# Editing a nanobody against a DUF4440 domain-containing protein from Actinomycetota

Target sequence: MGEPDRDAALLIAEQRLQEAQRNGDVAELDRLLDDRLVAIGPDGTRFSKADDLEGYRSGGSVVDELTQESLESLVVGTTGVTFVVCRVTGRFGGVPLTARLRYTRTWAFGADVGWRIVAAQLTVVG

Starting nanobody, numbered sequentially along the chain: QVQLVESGGGLVQAEGSLRLSCLVSGDTFSSAILGWYRQAPGKQREFVARINKDGDTNYADSVRGRFTISKDNSKKTLYLQMGSLQPEDTAVYYCRLRYGLSYWGQGTQVTVSS

Predicted structure:
Amino acid sequence: MGEPDRDAALLIAEQRLQEAQRNGDVAELDRLLDDRLVAIGPDGTRFSKADDLEGYRSGGSVVDELTQESLESLVVGTTGVTFVVCRVTGRFGGVPLTARLRYTRTWAFGADVGWRIVAAQLTVVG
Amino acid sequence: QVQLVESGGGLVQAEGSLRLSCLVSGDTFSSAILGWYRQAPGKQREFVARINKDGDTNYADSVRGRFTISKDNSKKTLYLQMGSLQPEDTAVYYCRLRYGLSYWGQGTQVTVSS
Repeated sequence: MGEPDRDAALLIAEQRLQEAQRNGDVAELDRLLDDRLVAIGPDGTRFSKADDLEGYRSGGSVVDELTQESLESLVVGTTGVTFVVCRVTGRFGGVPLTARLRYTRTWAFGADVGWRIVAAQLTVVG
Repeated sequence: QVQLVESGGGLVQAEGSLRLSCLVSGDTFSSAILGWYRQAPGKQREFVARINKDGDTNYADSVRGRFTISKDNSKKTLYLQMGSLQPEDTAVYYCRLRYGLSYWGQGTQVTVSS
């Protein structure tokens, strides 16, 4: 896959991720998250792929509404970055949350698996 | 297959009340995350209320204090008690079940006249 095709595939992967989050679709999240994922929440707490999947599986994380306000992307070779602002309503870490989040997701491209998220950082902006 | 059937919609005057019901088939009801969403003409579907398997609830700000979500596991029925209804609450109301996948009902119309 050439670099322009990777750009389009990255935008599709970001939308797949957001839809999986809206549905609590653990199987789809498992396909989109790299096993080495390191994510940093808005309070600086670090969590793994296993933590993220268990949150959705258990009901500790529930997305009731997720609305994308902006999306920007950058692809350099097999590294992709998505920069997103979303409004979210739901439950995270067992606690209700209604917020605007700004987040950066770093993706790695594999020929057999496509784009998978290897890092993420989230910040509350409102 | 999971099927959801909403009922209880209709025409009501402003400040009135309605109770919506959603009957769910299948065996996942008690373990699922259940919710109500609504869609007004020309608008996107929006969140109204949710209840987790443990009974924990969440509400959209626009309905908090006026609407109450509840469920009866033995009847496999989800409820939405809507009070102090306003014309802005006019919409098709959908129930939703999440259990690994998400399932939607066909909707019930609520119309609030002034």

All structures and effects described here come from computer predictions assessed at the binding interface, and none has been measured.

## D56W and R96S

What happens when the starting nanobody, our first parent, takes D56W in CDR2 and R96S in CDR3?

Result: The pair is predicted to be deleterious. In the parent, Asp56 forms a salt bridge with target Arg91, while Arg96 hydrogen-bonds to target Asn23 and the backbone of target Arg22. Tryptophan lacks the charge and serine the reach, but the variant has no reliable pose, and either edit could be responsible.

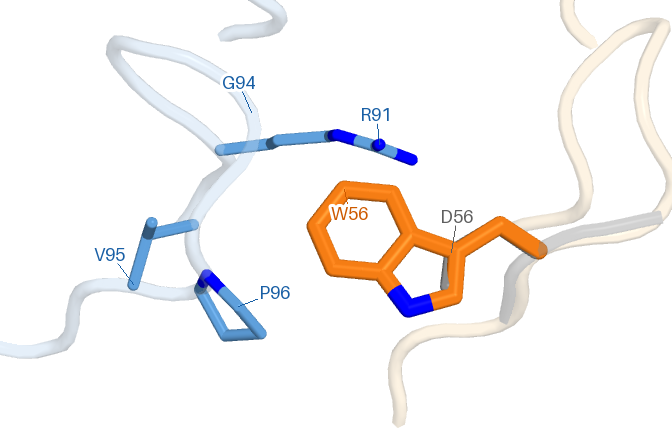
D56W laid onto the parent's pose near target Arg91 and Pro96, with the old side chain gray, the new one orange and target residues blue. The close-ups each come from a single predicted structure, whose polar contacts are dashed; the text counts only contacts that most of the models share.

## I33L and G100D

How does the nanobody fare with I33L in CDR1 and G100D in CDR3?

Result: Predicted binding is reduced. The parent's Ile33 rests against target Val62, and its Gly100 grazes target Gly24 and Asp25. Leucine may fit the valine differently, or the new aspartate may repel Asp25. The variant's placement is uncertain, and the two effects cannot be separated.

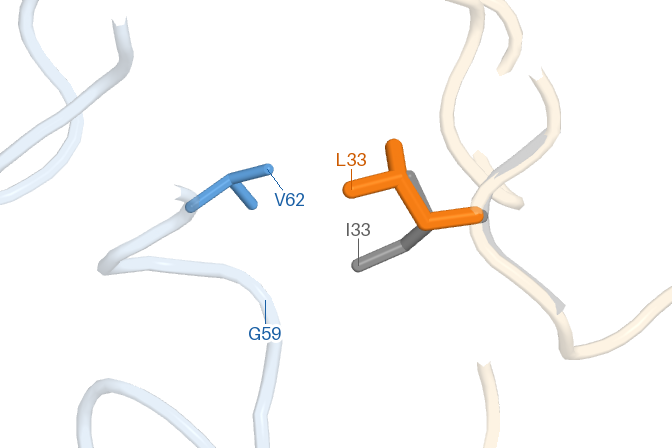
I33L on the parent's pose, beside target Gly59 and Val62.

## N58D

What does N58D, which turns a CDR2 amide into an acid, do?

Result: This edit is predicted to be deleterious. The nanobody's Asn58 hydrogen-bonds to target Asp64. Aspartate cannot donate that bond and brings a like charge, which may explain why no dependable pose emerges in this background.

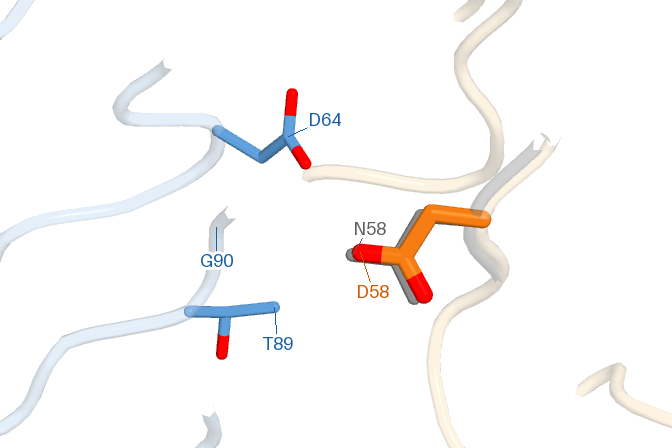
N58D on the parent's pose, near target Asp64 and Thr89.

## R50Y and R98S

What follows from replacing two arginines, with R50Y in CDR2 and R98S in CDR3?

Result: The variant has reduced predicted binding. Both parent arginines form salt bridges with target Asp64. Arg50 also packs against target Val62, and Arg98 hydrogen-bonds to the backbone of target Val63. Losing both positive charges plausibly leaves the variant without a settled pose, though each edit's share is unknown.

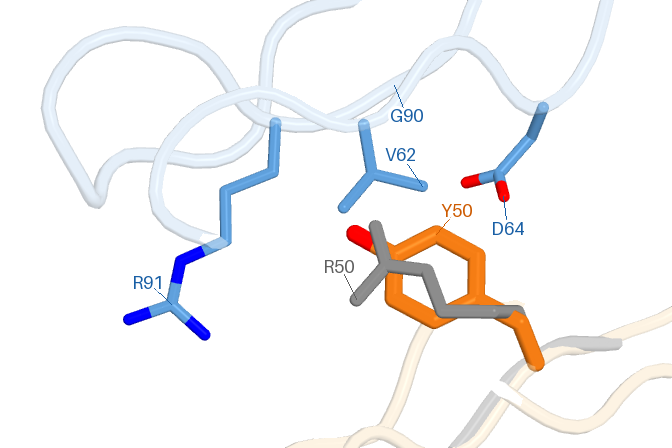
R50Y on the parent's pose, among target Val62, Asp64 and Arg91.

## G100L and S102D

How do G100L and S102D, both in CDR3, affect the design?

Result: Together they are predicted to be deleterious. The parent's Gly100 lies at the edge of the interface, and its Ser102 sits against target Asn23. Leucine adds bulk and aspartate adds charge near a stretch that includes target Asp25. Either might disturb the fit, but the pose is too uncertain to tell.

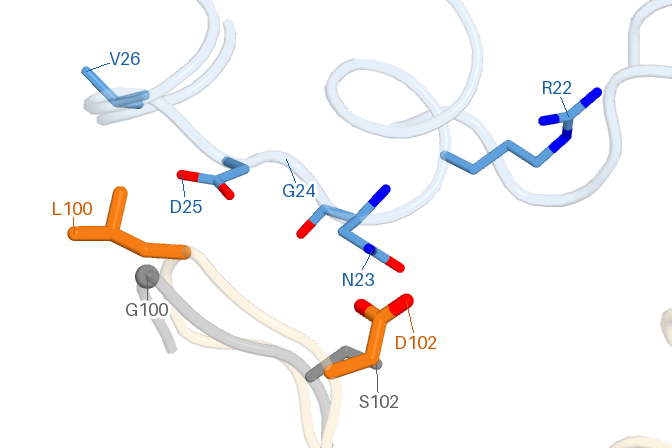
G100L and S102D on the parent's pose, along target Arg22 to Val26.

## R50N

What if the CDR2 arginine alone becomes a shorter, neutral residue through R50N?

Result: Predicted binding is reduced, with no trustworthy pose. The nanobody's Arg50 lies close to target Arg91, so asparagine would remove a possible repulsion. It also gives up the salt bridge to target Asp64 and the long chain that lies against target Val62, which appear to matter more.

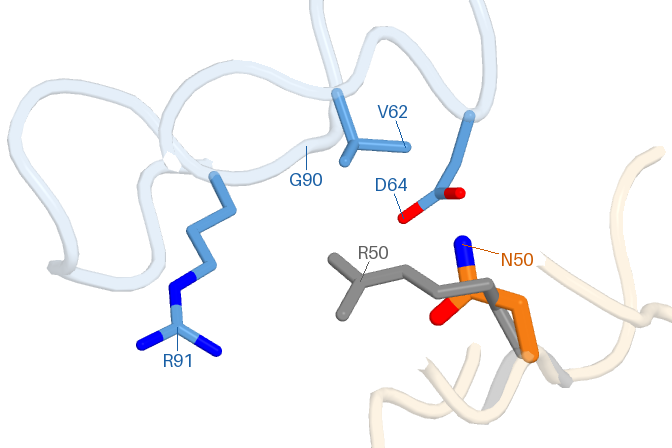
R50N on the parent's pose, facing target Val62, Asp64 and Arg91.

## S102R

What does a long, positive side chain from S102R do in CDR3?

Result: The edit is predicted to be deleterious. The parent's small Ser102 fits against target Asn23, and arginine may be too large there. The variant cannot be placed reliably, so crowding remains an inference.

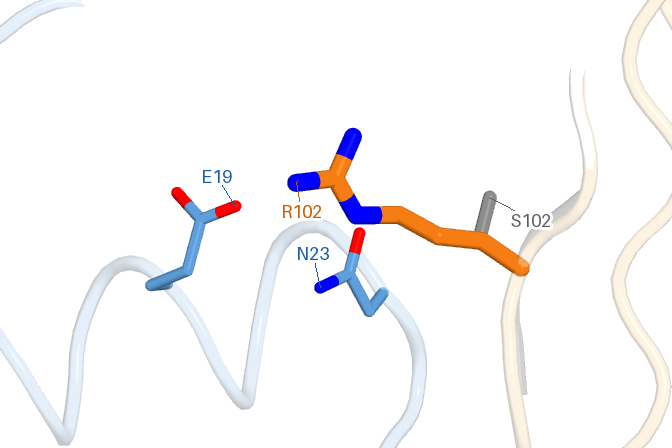
S102R on the parent's pose, near target Glu19 and Asn23.

## G100A

How does CDR3 respond to G100A, the addition of a single methyl group?

Result: Predicted binding is reduced, and the pose becomes uncertain. The parent's Gly100 only brushes target Gly24 and Asp25, so lost contacts explain little. All three variants replacing this glycine fare worse, suggesting that the loop needs its small size or backbone freedom, although only this one isolates the position.

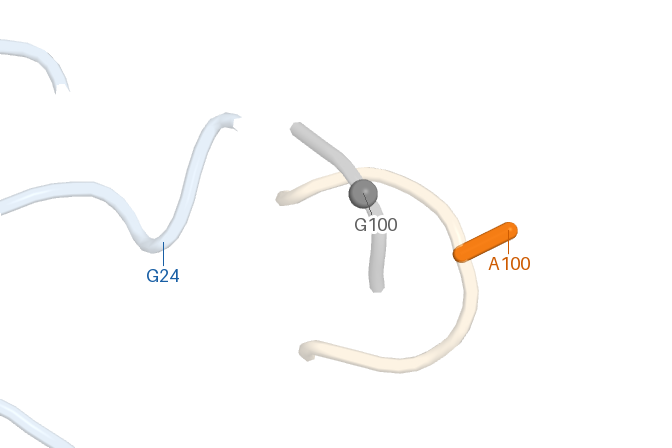
G100A beside target Gly24.

## N58S

What happens when N58S puts a small hydroxyl side chain in CDR2?

Result: This variant is predicted to be deleterious and has no well-defined pose. Serine can donate a hydrogen bond, but it may be too short to reach target Asp64 as the parent's Asn58 does.

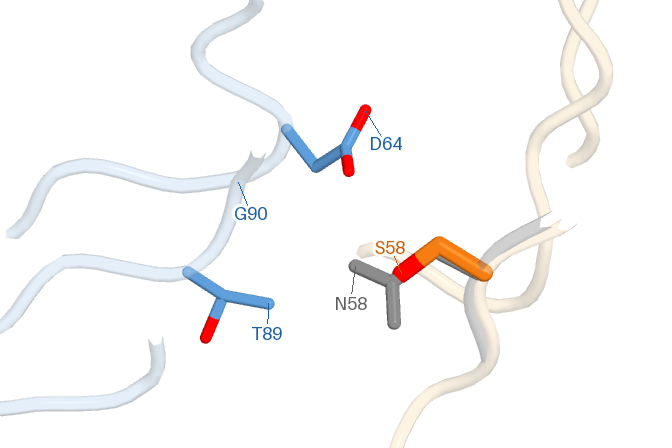
N58S on the parent's pose, near target Asp64 and Thr89.

## L101E

What comes of swapping a hydrophobic CDR3 residue for an acidic one with L101E?

Result: Predicted binding is improved, and this variant becomes the parent. Neither Leu101 nor Glu101 makes a lasting contact with the target, so the contacts do not explain the gain. An indirect effect on the loop is possible.

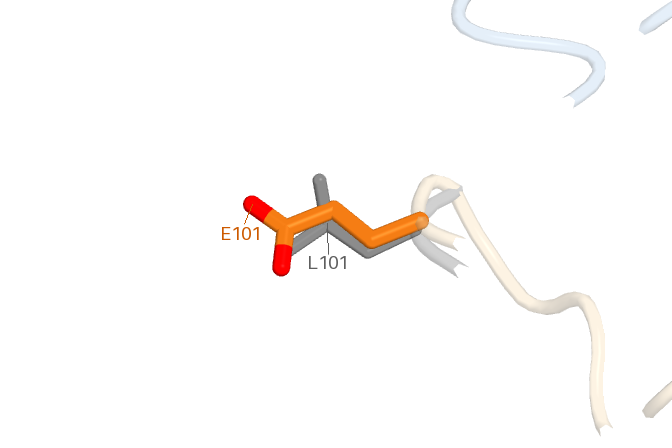
L101E, with no target residue near enough to be drawn.

## I33T

How does the smaller, more polar side chain from I33T perform in CDR1?

Result: It is predicted to be strongly deleterious, leaving no credible pose. The parent's Ile33 makes a hydrophobic contact with target Val62. Threonine keeps the branching but offers less nonpolar surface. Given the earlier variant containing leucine, both shape and hydrophobicity may count here.

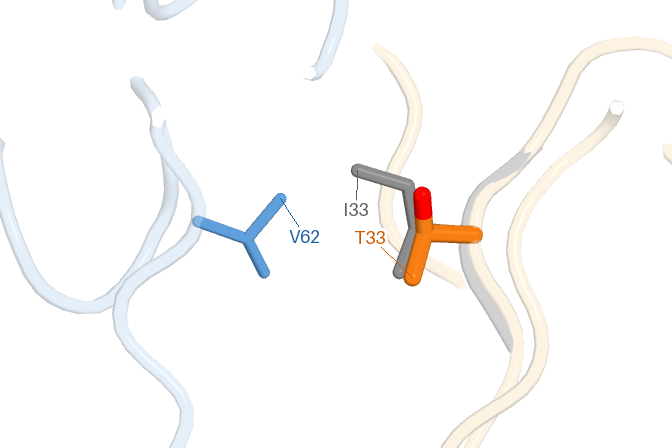
I33T on the parent's pose, next to target Val62.

## R96Q and R98F

What is the effect of exchanging both CDR3 arginines through R96Q and R98F?

Result: Predicted binding is greatly reduced, and the nanobody's placement is unresolved. In the parent, Arg96 bonds to target Arg22 and Asn23, and Arg98 to target Val63 and Asp64. Glutamine is shorter and uncharged, and phenylalanine's ring can supply neither the hydrogen bond nor the salt bridge. The loss cannot be assigned to one edit.

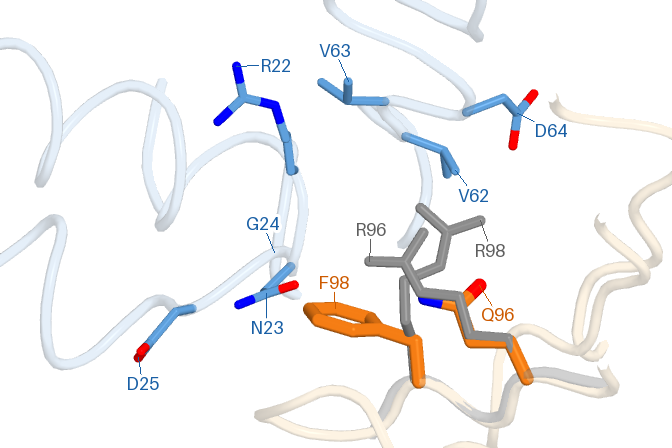
R96Q and R98F on the parent's pose, near target Arg22, Asn23, Val63 and Asp64.

## D56N

What happens when D56N removes a negative charge from CDR2?

Result: The edit is predicted to be beneficial and is carried forward with L101E. The salt bridge from Asp56 to target Arg91 gives way to Asn56 simply resting against that arginine. The contacts offer no clear reason for the gain, but they suggest that this salt bridge is dispensable.

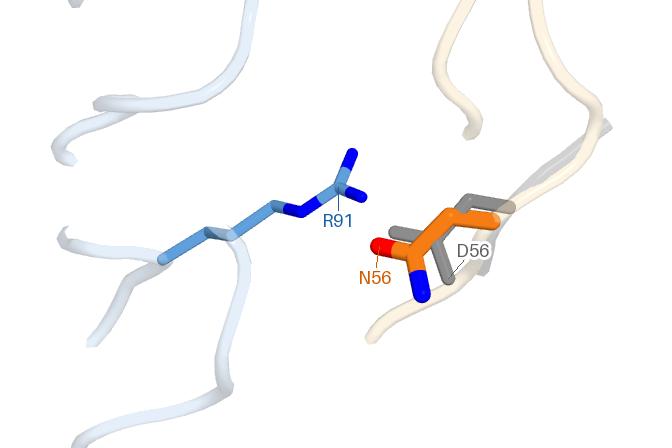
D56N beside target Arg91.

## N58D again

How does N58D behave in a parent that carries L101E and D56N?

Result: Here predicted binding is sharply reduced. The hydrogen bond from the nanobody's Asn58 to target Asp64 again loses its donor, and no convincing pose is found. Removing the nearby negative charge at nanobody position 56 is evidently not enough to accommodate the aspartate.

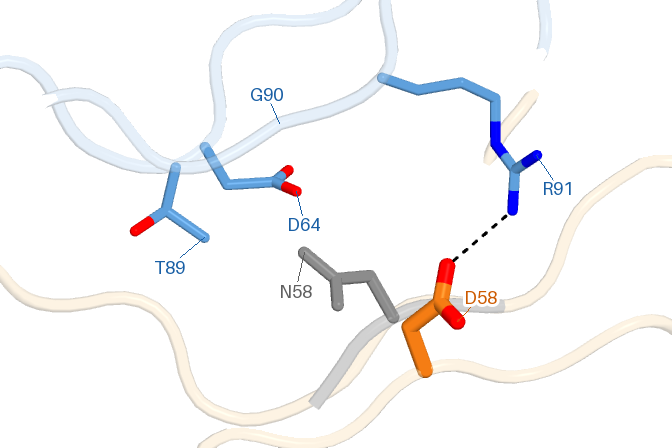
N58D near target Asp64, Thr89 and Arg91.

## K53P and N58D

What if N58D comes with a second CDR2 edit, K53P?

Result: The combination is predicted to be strongly beneficial and becomes the parent. Where Asn58 bonded to target Asp64, Asp58 forms a salt bridge with target Arg91. The nanobody's Asn56 moves from packing against Arg91 to hydrogen-bonding with it, and framework Phe47 gains a backbone hydrogen bond to target Glu65.

The old Lys53 only skims target Ser58, and Pro53 has no persistent contact. Yet proline is all that separates this variant from the previous one, so it may shape CDR2 in a way that lets Asp58 engage Arg91. K53P is not tested alone.

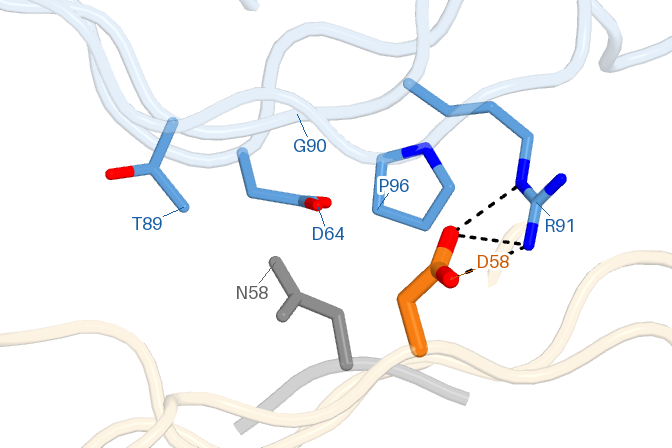
N58D with target Asp64, Thr89, Arg91 and Pro96.

## R50L

How does a purely hydrophobic side chain from R50L fare in this CDR2?

Result: Predicted binding is greatly reduced, with no reliable pose. Leucine might preserve some of Arg50's packing against target Val62, but it cannot keep the salt bridge to target Asp64. Every variant replacing Arg50 fares worse, consistent with a need for its charge and reach.

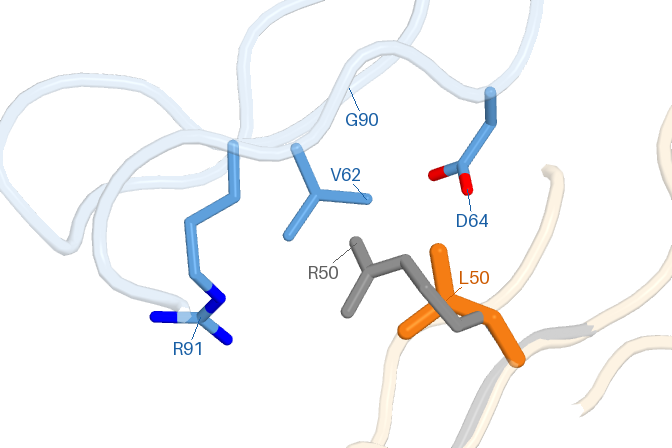
R50L on the parent's pose, near target Val62, Asp64 and Arg91.

## The resulting design

Which design is best overall?

It carries K53P, D56N, N58D and L101E. Its predicted binding is greatly improved over the start, and its interface is modelled with confidence.

Final sequence: QVQLVESGGGLVQAEGSLRLSCLVSGDTFSSAILGWYRQAPGKQREFVARINPDGNTDYADSVRGRFTISKDNSKKTLYLQMGSLQPEDTAVYYCRLRYGESYWGQGTQVTVSS

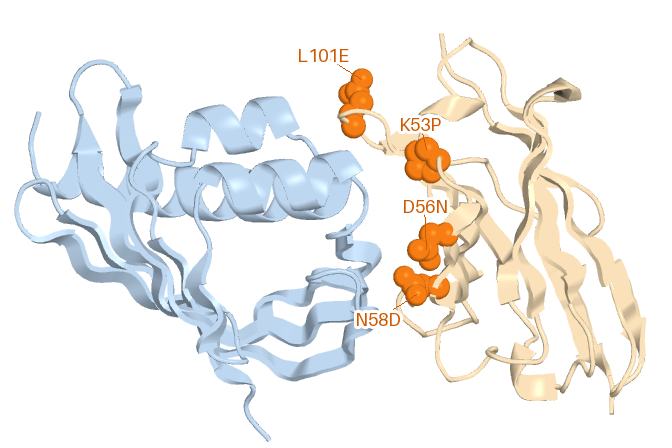
The whole final complex, with the target pale blue, the nanobody pale orange and side chains that differ from the start as orange spheres.

## What does this target want from a binder?

The predictions favor positive charge and hydrogen-bond donors around the target strand from Val62 to Glu65. The nanobody's Arg50 and Arg98 form salt bridges with Asp64, and hydrophobic Ile33 covers Val62. Framework Tyr37 and Phe47, neither of them edited, add aromatic packing and hydrogen bonds along this strand.

At the target's helical Arg22 and Asn23, the modelled interface relies on the long side chains of nanobody Arg96 and Arg98 and on the small, polar Ser102. The adjoining CDR3 does best with Gly100 and Glu101. At target Arg91, the favored partners are neutral Asn56 and acidic Asp58, accompanied by Pro53.

The predictions argue against removing the interface arginines, although only Arg50 is tested singly. They also disfavor a smaller, polar residue at nanobody position 33, any of the tested side chains at 100, a bulky one at 102, and serine at 58. Aspartate at 58 is favored only alongside Pro53, so those two edits are best kept together.